User: The target is a polyketide cyclase from Intrasporangiaceae, with this sequence: MISRLAFTDAWEMDHPADEVLRVLADVDSYMQWWPQVKEVERVDSEHGQLRVCSRIPVSLRMTITREAELPEIGLLRVRVQGDLRGWSQWHVAAVPGGCRVAYTQEVSIAHPFFKLVAAVPLIGVRVIRANHDAMMRGGQQGLGEYLAA
The starting binder is a 75-residue minibinder: MKIKIVVLNKNLFYIQVSPQKLIQAERDPDTGEYTLIMIIEPGSSYGEEAERELKSVGLSSDDLDEAREKWLAEQ

Predicted structure:
Amino acid sequence: MISRLAFTDAWEMDHPADEVLRVLADVDSYMQWWPQVKEVERVDSEHGQLRVCSRIPVSLRMTITREAELPEIGLLRVRVQGDLRGWSQWHVAAVPGGCRVAYTQEVSIAHPFFKLVAAVPLIGVRVIRANHDAMMRGGQQGLGEYLAA
Amino acid sequence: MKIKIVVLNKNLFYIQVSPQKLIQAERDPDTGEYTLIMIIEPGSSYGEEAERELKSVGLSSDDLDEAREKWLAEQ
Repeated sequence: MISRLAFTDAWEMDHPADEVLRVLADVDSYMQWWPQVKEVERVDSEHGQLRVCSRIPVSLRMTITREAELPEIGLLRVRVQGDLRGWSQWHVAAVPGGCRVAYTQEVSIAHPFFKLVAAVPLIGVRVIRANHDAMMRGGQQGLGEYLAA
Repeated sequence: MKIKIVVLNKNLFYIQVSPQKLIQAERDPDTGEYTLIMIIEPGSSYGEEAERELKSVGLSSDDLDEAREKWLAEQ
């Protein structure tokens, strides 16, 4: 039984770090640029609900709760509850020519179908990671196009 | 180049080593030992390895404990 998965992704953007951080902090905008983010609904100032769907045609539904917005160190962090349970965070740092964006996430899977997939020996975790990678590629491309508009 | 410790809660910290390098530190509430997680470069360390990594940037777990106690006193 898989209890926890960790993901780390890095993107390079040719835009200022503060601009990119502001877009990432605006979760309502995710539906405009992130193809795999299918629904976003604000519950209140601290909570939002998301539905995501990547290569696997089964949605994940989550409530995110703001845990940190620390622009002085380029950090945004949320608690994740629902079909995934844990945390996700962005770190944005200025570099020559733009910025570097790091996405880190540590979650356990609560969704029954995805738990079943993850339980398949040798293959299951690779499928879950490929599903995540597709979402991240979509996000990287979509954010880049959004910033250029 | 000043190293900055940011306390998020009693068991979660960020250490900004440079403008581009951020370390996440998690305190075990039962043992007080730290796990360090590198945000941009994948990897983690704990226990004695984490202590060595803290020392490499001029810190120790005592510095994190002190920052933690100061944060608690301000809550």
Everything here, structures and outcomes alike, is a structure model's prediction, and no experiment has checked it. Would the L8F + Q24M mutant be expected to bind the target weaker than the starting design, or stronger?

Expert: Weaker, most likely, so the starting design stays the best so far. Leu8, on the binder's first strand, rests against the target's Ala68. Gln24, on the third strand, lies against the target's Trp87 and hydrogen-bonds to its Gln89. With both substitutions the model no longer places either side chain reliably, so there are no new contacts to read. Phe is bulkier than Leu, and Met cannot replace Gln's hydrogen bond; either could be the cause, and this mutant cannot separate them.

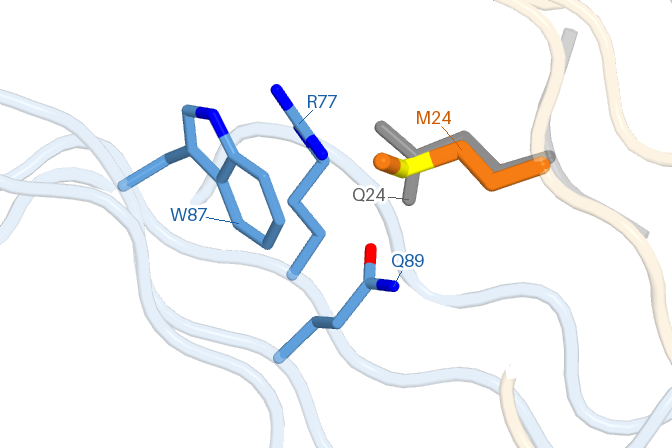
Q24M on the binder, old side chain gray and new one orange, with the target's Arg77, Trp87 and Gln89 in blue. Here and below, any dashes link polar atoms that lie close in one sampled model; some don't hold up in repeat predictions, and the text doesn't count them.

User: I was wondering whether Y14V is predicted to make this a weaker binder of the target.

Expert: Yes, a weaker binder, by prediction, and the substitution is dropped. Tyr14 sits on the second strand, where its ring covers the target's Ile73 and Leu75 and it hydrogen-bonds to the target's Arg77 and Gln89. Val14 keeps only the Leu75 contact, and the binder's nearby Val6 also loses its hold on Ile73. The likely reason is size: Val is too small to cover what Tyr covered.

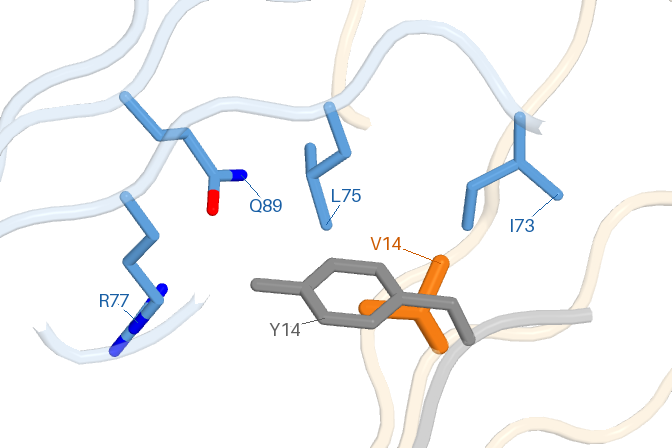
Y14V on the binder, shown with the target's Ile73, Leu75, Arg77 and Gln89.

User: After L8V alone, does the binder attach to the target better than before, according to the model?

Expert: No, about as before, so the starting design remains the best so far. Val8 still rests against the target's Ala68, as Leu8 did. The one other change is that the binder's Glu26 no longer lies close to the target's Glu106, a pairing of like charges. Val is a little smaller than Leu but just as greasy, which probably explains why so little changes.

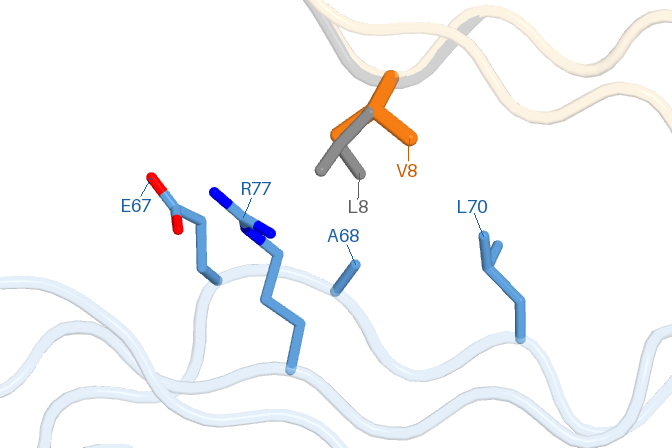
L8V on the binder, shown with the target's Glu67, Ala68, Leu70 and Arg77.

User: Would the F13A mutant be predicted to bind weaker than the best design so far, or stronger?

Expert: Stronger, most likely, and F13A is carried forward. The contacts don't say why. Phe13 is on the second strand, next to Tyr14, but has no steady contact with the target, and neither does Ala13. The only listed difference at the interface is a loss: Gln24 no longer lies against the target's Trp87. Whatever helps seems to come from something other than direct contact.

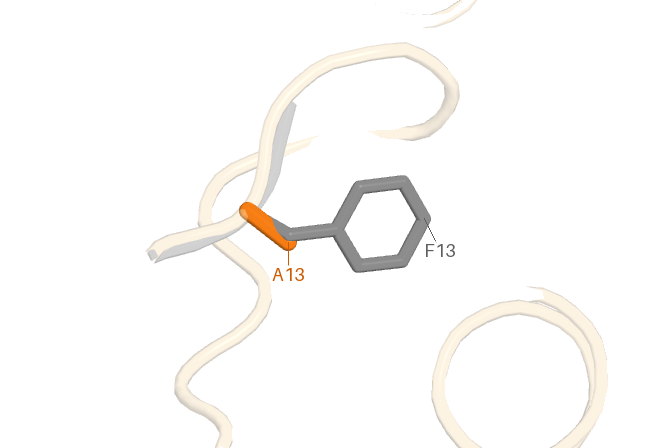
F13A on the binder, with no target residue close enough to be drawn.

User: And would I40G + E41Y, added to that, be expected to make it a weaker binder?

Expert: Not weaker; stronger, by prediction, and both substitutions are kept. These positions are in the loop after the fourth strand. Ile40 lay against the target's His91 and Arg100, while Gly40 only grazes Arg100 and Ala102. Glu41 had no steady contact, and Tyr41 lightly touches the target's Thr8 and Arg100. Elsewhere, the binder's Gln20 settles against the target's Ala93. The contacts at the two changed positions look thinner, not richer, so they don't explain the gain, and this pair alone doesn't show which substitution matters.

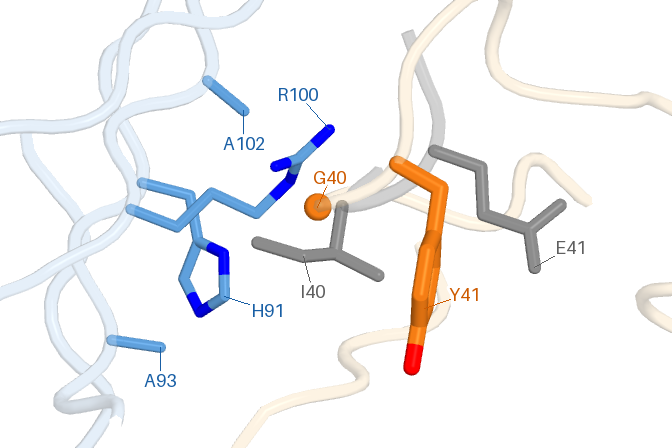
I40G + E41Y on the binder, shown with the target's His91, Ala93, Arg100 and Ala102.

User: With Y14F + I39L, does the model have the binder attaching better than before?

Expert: No, about as before, and neither substitution is adopted. Phe14 still covers the target's Ile73 and Leu75 but gives up Tyr14's hydrogen bonds to Arg77 and Gln89. Leu39, in the loop, stays against the target's His91 just as Ile39 did. Gln20 loses its contact with the target's Ala93. Since Phe keeps the aromatic ring and Val did not, the ring may matter more here than the hydroxyl.

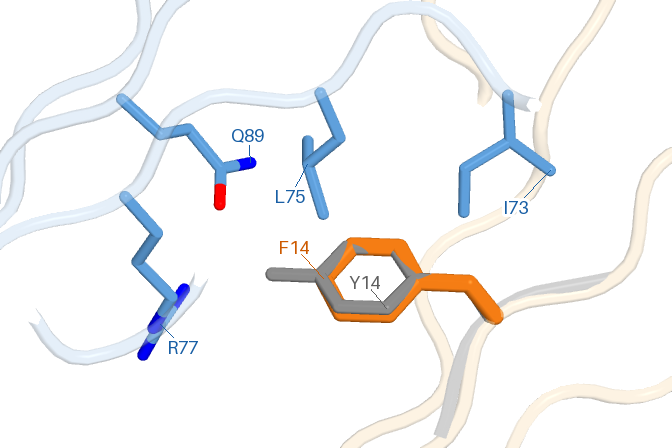
Y14F on the binder, shown with the target's Ile73, Leu75, Arg77 and Gln89.

User: Would the L22Y + E26S mutant be predicted weaker than the best design so far, or stronger?

Expert: Much weaker, most likely, so both are dropped. Leu22, on the third strand, touches the target's Ile73 and His91. Glu26, further along that strand, sits near the target's Glu106, where like charges should repel. Replacing Glu26 might therefore have been expected to help, but the model cannot place either new side chain with confidence. The larger, more polar Tyr may not suit Leu22's spot, though the two substitutions were not tested apart.

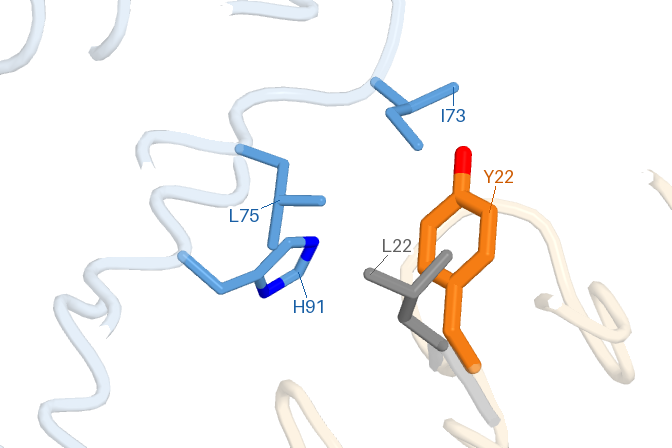
L22Y on the binder, shown with the target's Ile73, Leu75 and His91.

User: I wonder whether L8Q + L12G is expected to make this a weaker binder.

Expert: Yes, a far weaker one, by prediction, and the best design so far is unchanged. Leu8 rests on the target's Ala68, and Leu12, on the second strand, lies along the target's Arg77. Neither replacement is placed reliably. Gln puts a polar group where a greasy one sat, and Gly has no side chain to offer, so a loss of greasy contact is a fair inference. How the damage divides between them is unknown.

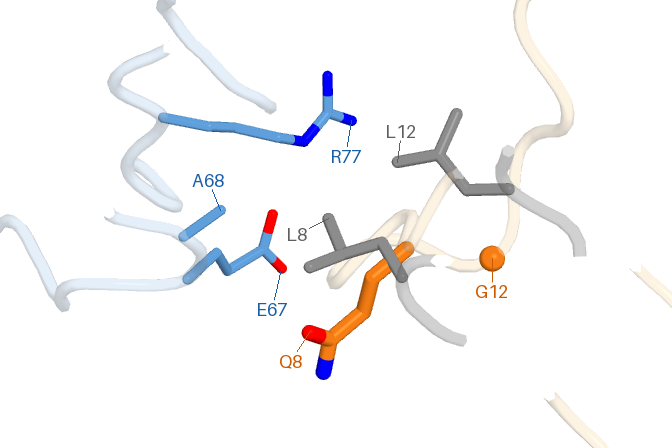
L8Q + L12G, with the mutant laid onto the earlier design's pose, shown with the target's Glu67, Ala68 and Arg77.

User: After K21I, does the binder attach to the target better than before in the predictions?

Expert: No, about as before, so Lys21 stays. It is on the third strand but has no steady contact with the target, and Ile21 has none either. Trading a charged side chain for a greasy one probably matters little to binding where the target is out of reach.

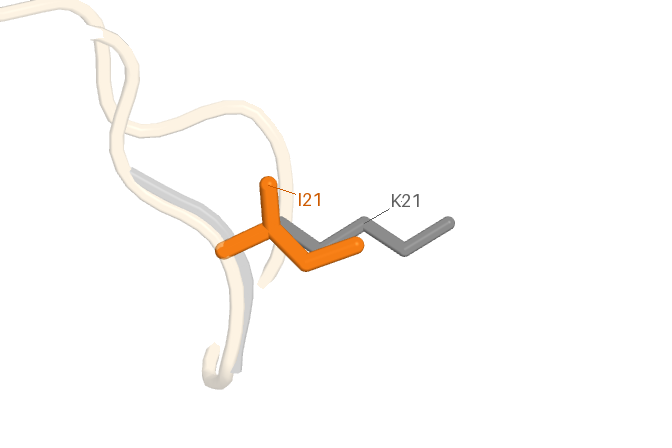
K21I on the binder, with no target residue close enough to be drawn.

User: Would the Y41A mutant be expected to bind weaker than the best design so far, or stronger?

Expert: Probably neither; the two are predicted to be roughly equal, and Tyr41 is kept. Its light touches on the target's Thr8 and Arg100 disappear with Ala41, at no clear cost. The ring therefore seems to add little at this loop position. That doesn't settle how Tyr compares with the original Glu41, which is not retested here.

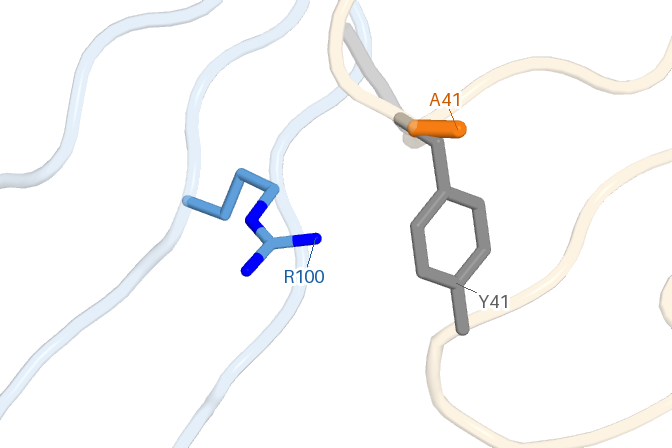
Y41A on the binder, shown with the target's Arg100.

User: Would S44T + Y46T be predicted to make this a weaker binder of the target?

Expert: Not weaker, just equivalent, by prediction, and neither is adopted. Both positions are in the loop that leads to the first helix. Ser44 has no steady contact with the target, and nor does Thr44. Tyr46 grazes the target's Ala6, and Thr46 loses even that. So slight a contact probably carries little of the binding.

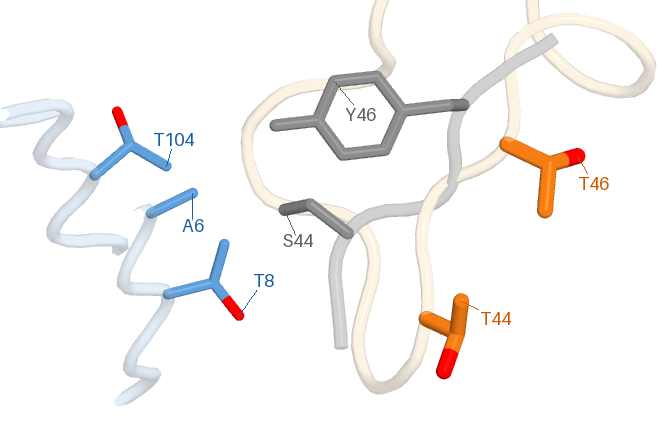
S44T + Y46T on the binder, shown with the target's Ala6, Thr8 and Thr104.

User: With S45L + V57I, does the model have the binder attaching better than before?

Expert: Yes, it is predicted to attach better, and both substitutions are carried forward. Position 45 is in the same loop and position 57 is in the first helix. Neither has a steady contact with the target before or after, so the contacts don't explain the gain. Nor can it be assigned to one substitution, since they came together.

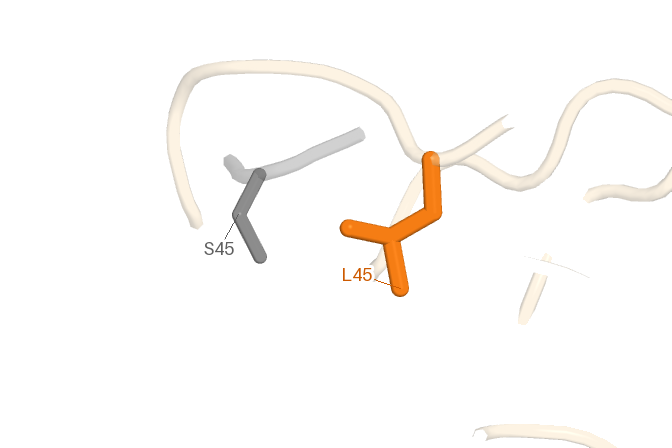
S45L, with the old binder laid onto the new pose and no target residue close enough to be drawn.

User: Would the Y14F + G40Q mutant be expected to bind weaker than the best design so far, or stronger?

Expert: Much weaker, most likely, so neither is kept. In the best design so far, Gly40's backbone hydrogen-bonds to the target's Arg100. Gln40 loses that bond and only brushes the target's His91, Arg100 and Ala102. Phe14 lies against the target's Leu75 and Gln89, while Gln24 and Ile37 both come away from the target's Trp87. Y14F made little difference earlier, alongside I39L, so suspicion falls on position 40, but this mutant alone doesn't prove it.

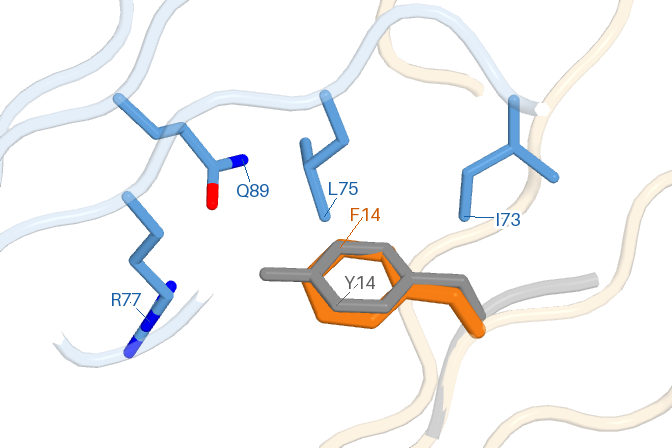
Y14F on the binder, shown with the target's Ile73, Leu75, Arg77 and Gln89.

User: Is Y41F predicted to make it a weaker binder?

Expert: Not weaker, just equivalent, by prediction, and Tyr41 stays. Phe41 grazes the target's Thr8 and Arg100 exactly as Tyr41 does. Losing the hydroxyl costs nothing noticeable, which fits the earlier result that even Ala is tolerated here.

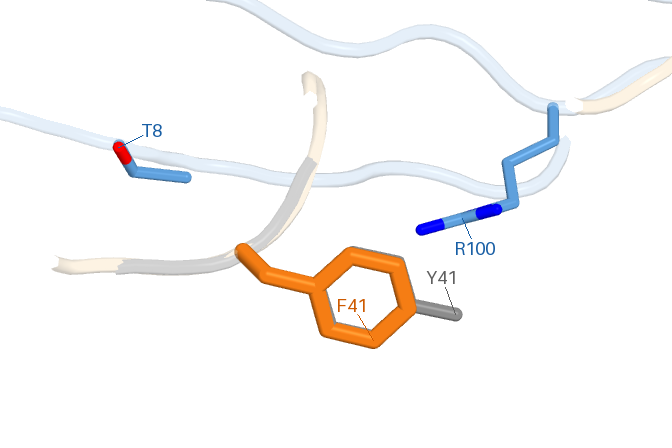
Y41F on the binder, shown with the target's Thr8 and Arg100.

User: And after G40N on its own, does the binder attach better than before, by the model's account?

Expert: No, it is predicted to attach far less well, and Gly40 stays. Here position 40 is tested alone. Asn40 loses the backbone hydrogen bond to the target's Arg100 and makes no steady contact of its own. Tyr41 gains contacts with the target's Ala10 and Arg100, but they don't make up for it. A likely reason is that there is little room for a side chain at this point in the loop.

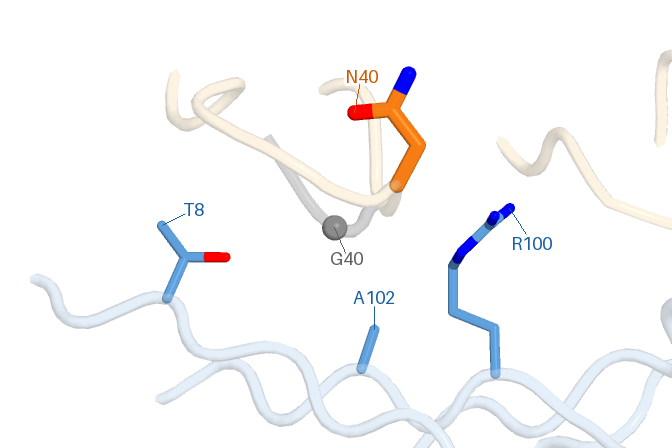
G40N on the binder, shown with the target's Thr8, Arg100 and Ala102.

User: Would the Q20V + I37W mutant be predicted weaker than the best design so far, or stronger?

Expert: Weaker, most likely, so both are dropped. Gln20, in the loop before the third strand, touches the target's Ala93, and its side chain hydrogen-bonds to the backbone of the target's Ala94. Val20 keeps the first contact but cannot make the second. Trp37, on the fourth strand, still meets the target's Trp87, as Ile37 did, and adds Ala6 and Glu106. More contact brings no net gain, and the lost hydrogen bond may be part of the reason, though the two were not separated.

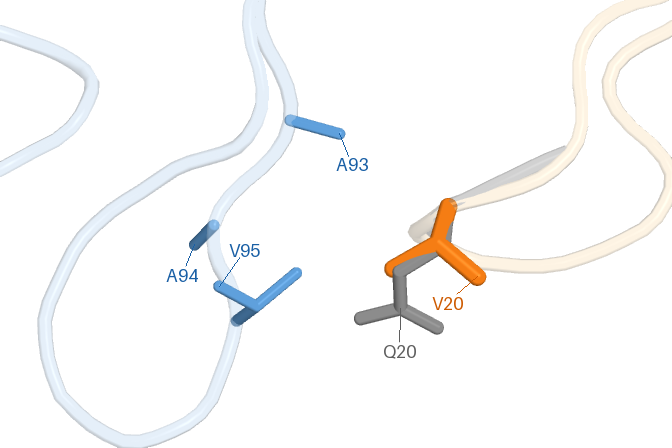
Q20V on the binder, shown with the target's Ala93, Ala94 and Val95.

User: Is L72A expected to make this a weaker binder of the target?

Expert: Not weaker, just equivalent, by prediction, and Leu72 is kept. It lies in the second helix, with no steady contact with the target, and Ala72 has none either. Trimming a side chain that doesn't meet the target probably leaves the interface much as it was.

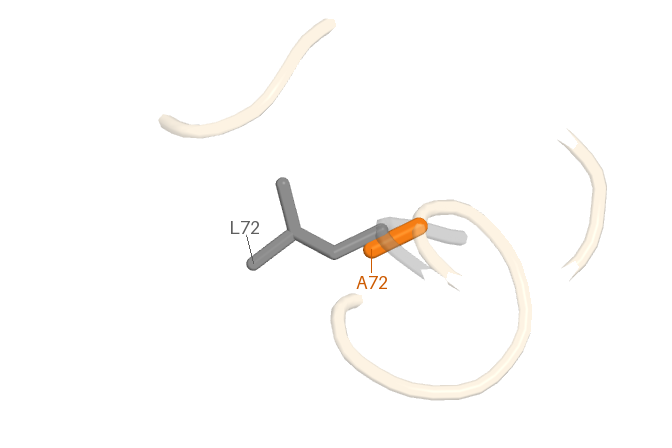
L72A on the binder, with no target residue close enough to be drawn.

User: With G40A, does the model have the binder attaching better than before?

Expert: No, far less well, by prediction, and Gly40 stays. Ala40 loses the backbone hydrogen bond to the target's Arg100 and merely skims Thr8 and Ala102, while Ile37 comes away from the target's Trp87. Ala adds only a methyl group, so even the smallest side chain seems to be too much here.

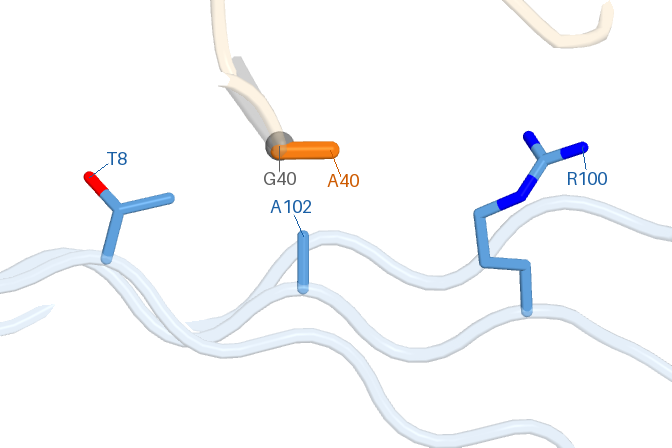
G40A on the binder, shown with the target's Thr8, Arg100 and Ala102.

User: Would the Y14M + G40Y mutant be expected to bind weaker than the best design so far, or stronger?

Expert: Much weaker, most likely, and neither is adopted. Met14 keeps the target's Leu75 but loses Ile73 and the hydrogen bonds to Arg77 and Gln89. Tyr40 has no steady contact, and the backbone bond to Arg100 is gone. There are gains: Gln24 hydrogen-bonds to the target's Arg77, and Tyr41 reaches the target's Ala10 and Glu12. They don't rescue it. Position 40 alone could account for a loss this large, so Met14's share is unclear.

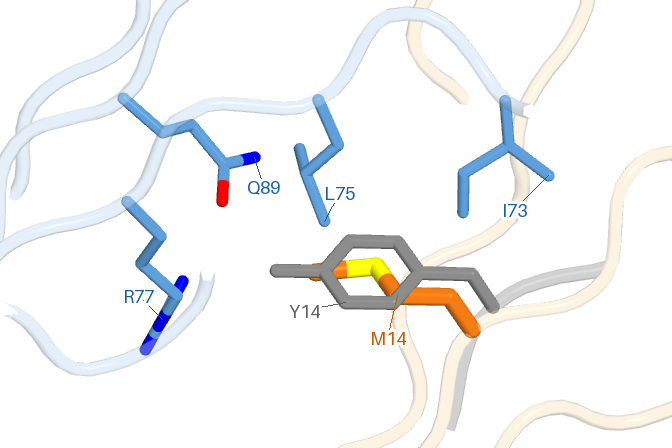
Y14M on the binder, shown with the target's Ile73, Leu75, Arg77 and Gln89.

User: Which design comes out best overall, and what does this target want from a binder?

Expert: The best is the starting design plus F13A, I40G, E41Y, S45L and V57I, predicted to bind far better than the start. Its sequence is: MKIKIVVLNKNLAYIQVSPQKLIQAERDPDTGEYTLIMIGYPGSLYGEEAERELKSIGLSSDDLDEAREKWLAEQ

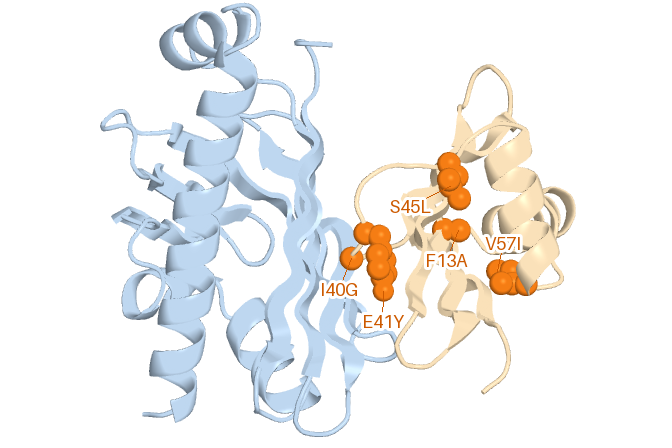
The whole final complex, target pale blue and binder pale orange, with the side chains that differ from the start as orange spheres.

The predictions favor a greasy strand face with a few well-placed polar groups. Position 14 wants an aromatic ring over the target's Ile73 and Leu75: Tyr and Phe serve about equally, while Val is too small. Position 8 wants a modest greasy side chain against Ala68, either Leu or Val. Phe and Gln there both appeared in losing pairs, so the case against them is only suggestive. The same doubt covers changes to Leu12 beside Arg77, Leu22 beside Ile73 and His91, and Gln24 beside Trp87 and Gln89, but keeping the originals is the safer choice. So is keeping Gln20, which bonds to the backbone of Ala94.

The clearest lesson is at position 40, where the loop meets Arg100. Keep Gly: Asn and Ala each cost a great deal on their own, and Gln and Tyr did so in pairs. Next to it, position 41 is forgiving, taking Tyr, Phe or Ala alike.

Avoid judging a substitution by its contacts alone. Extra contacts did not save several losing mutants, and F13A and S45L + V57I helped without touching the target at all. Glu26, near the target's Glu106, remains an open question, because it was changed only together with Leu22.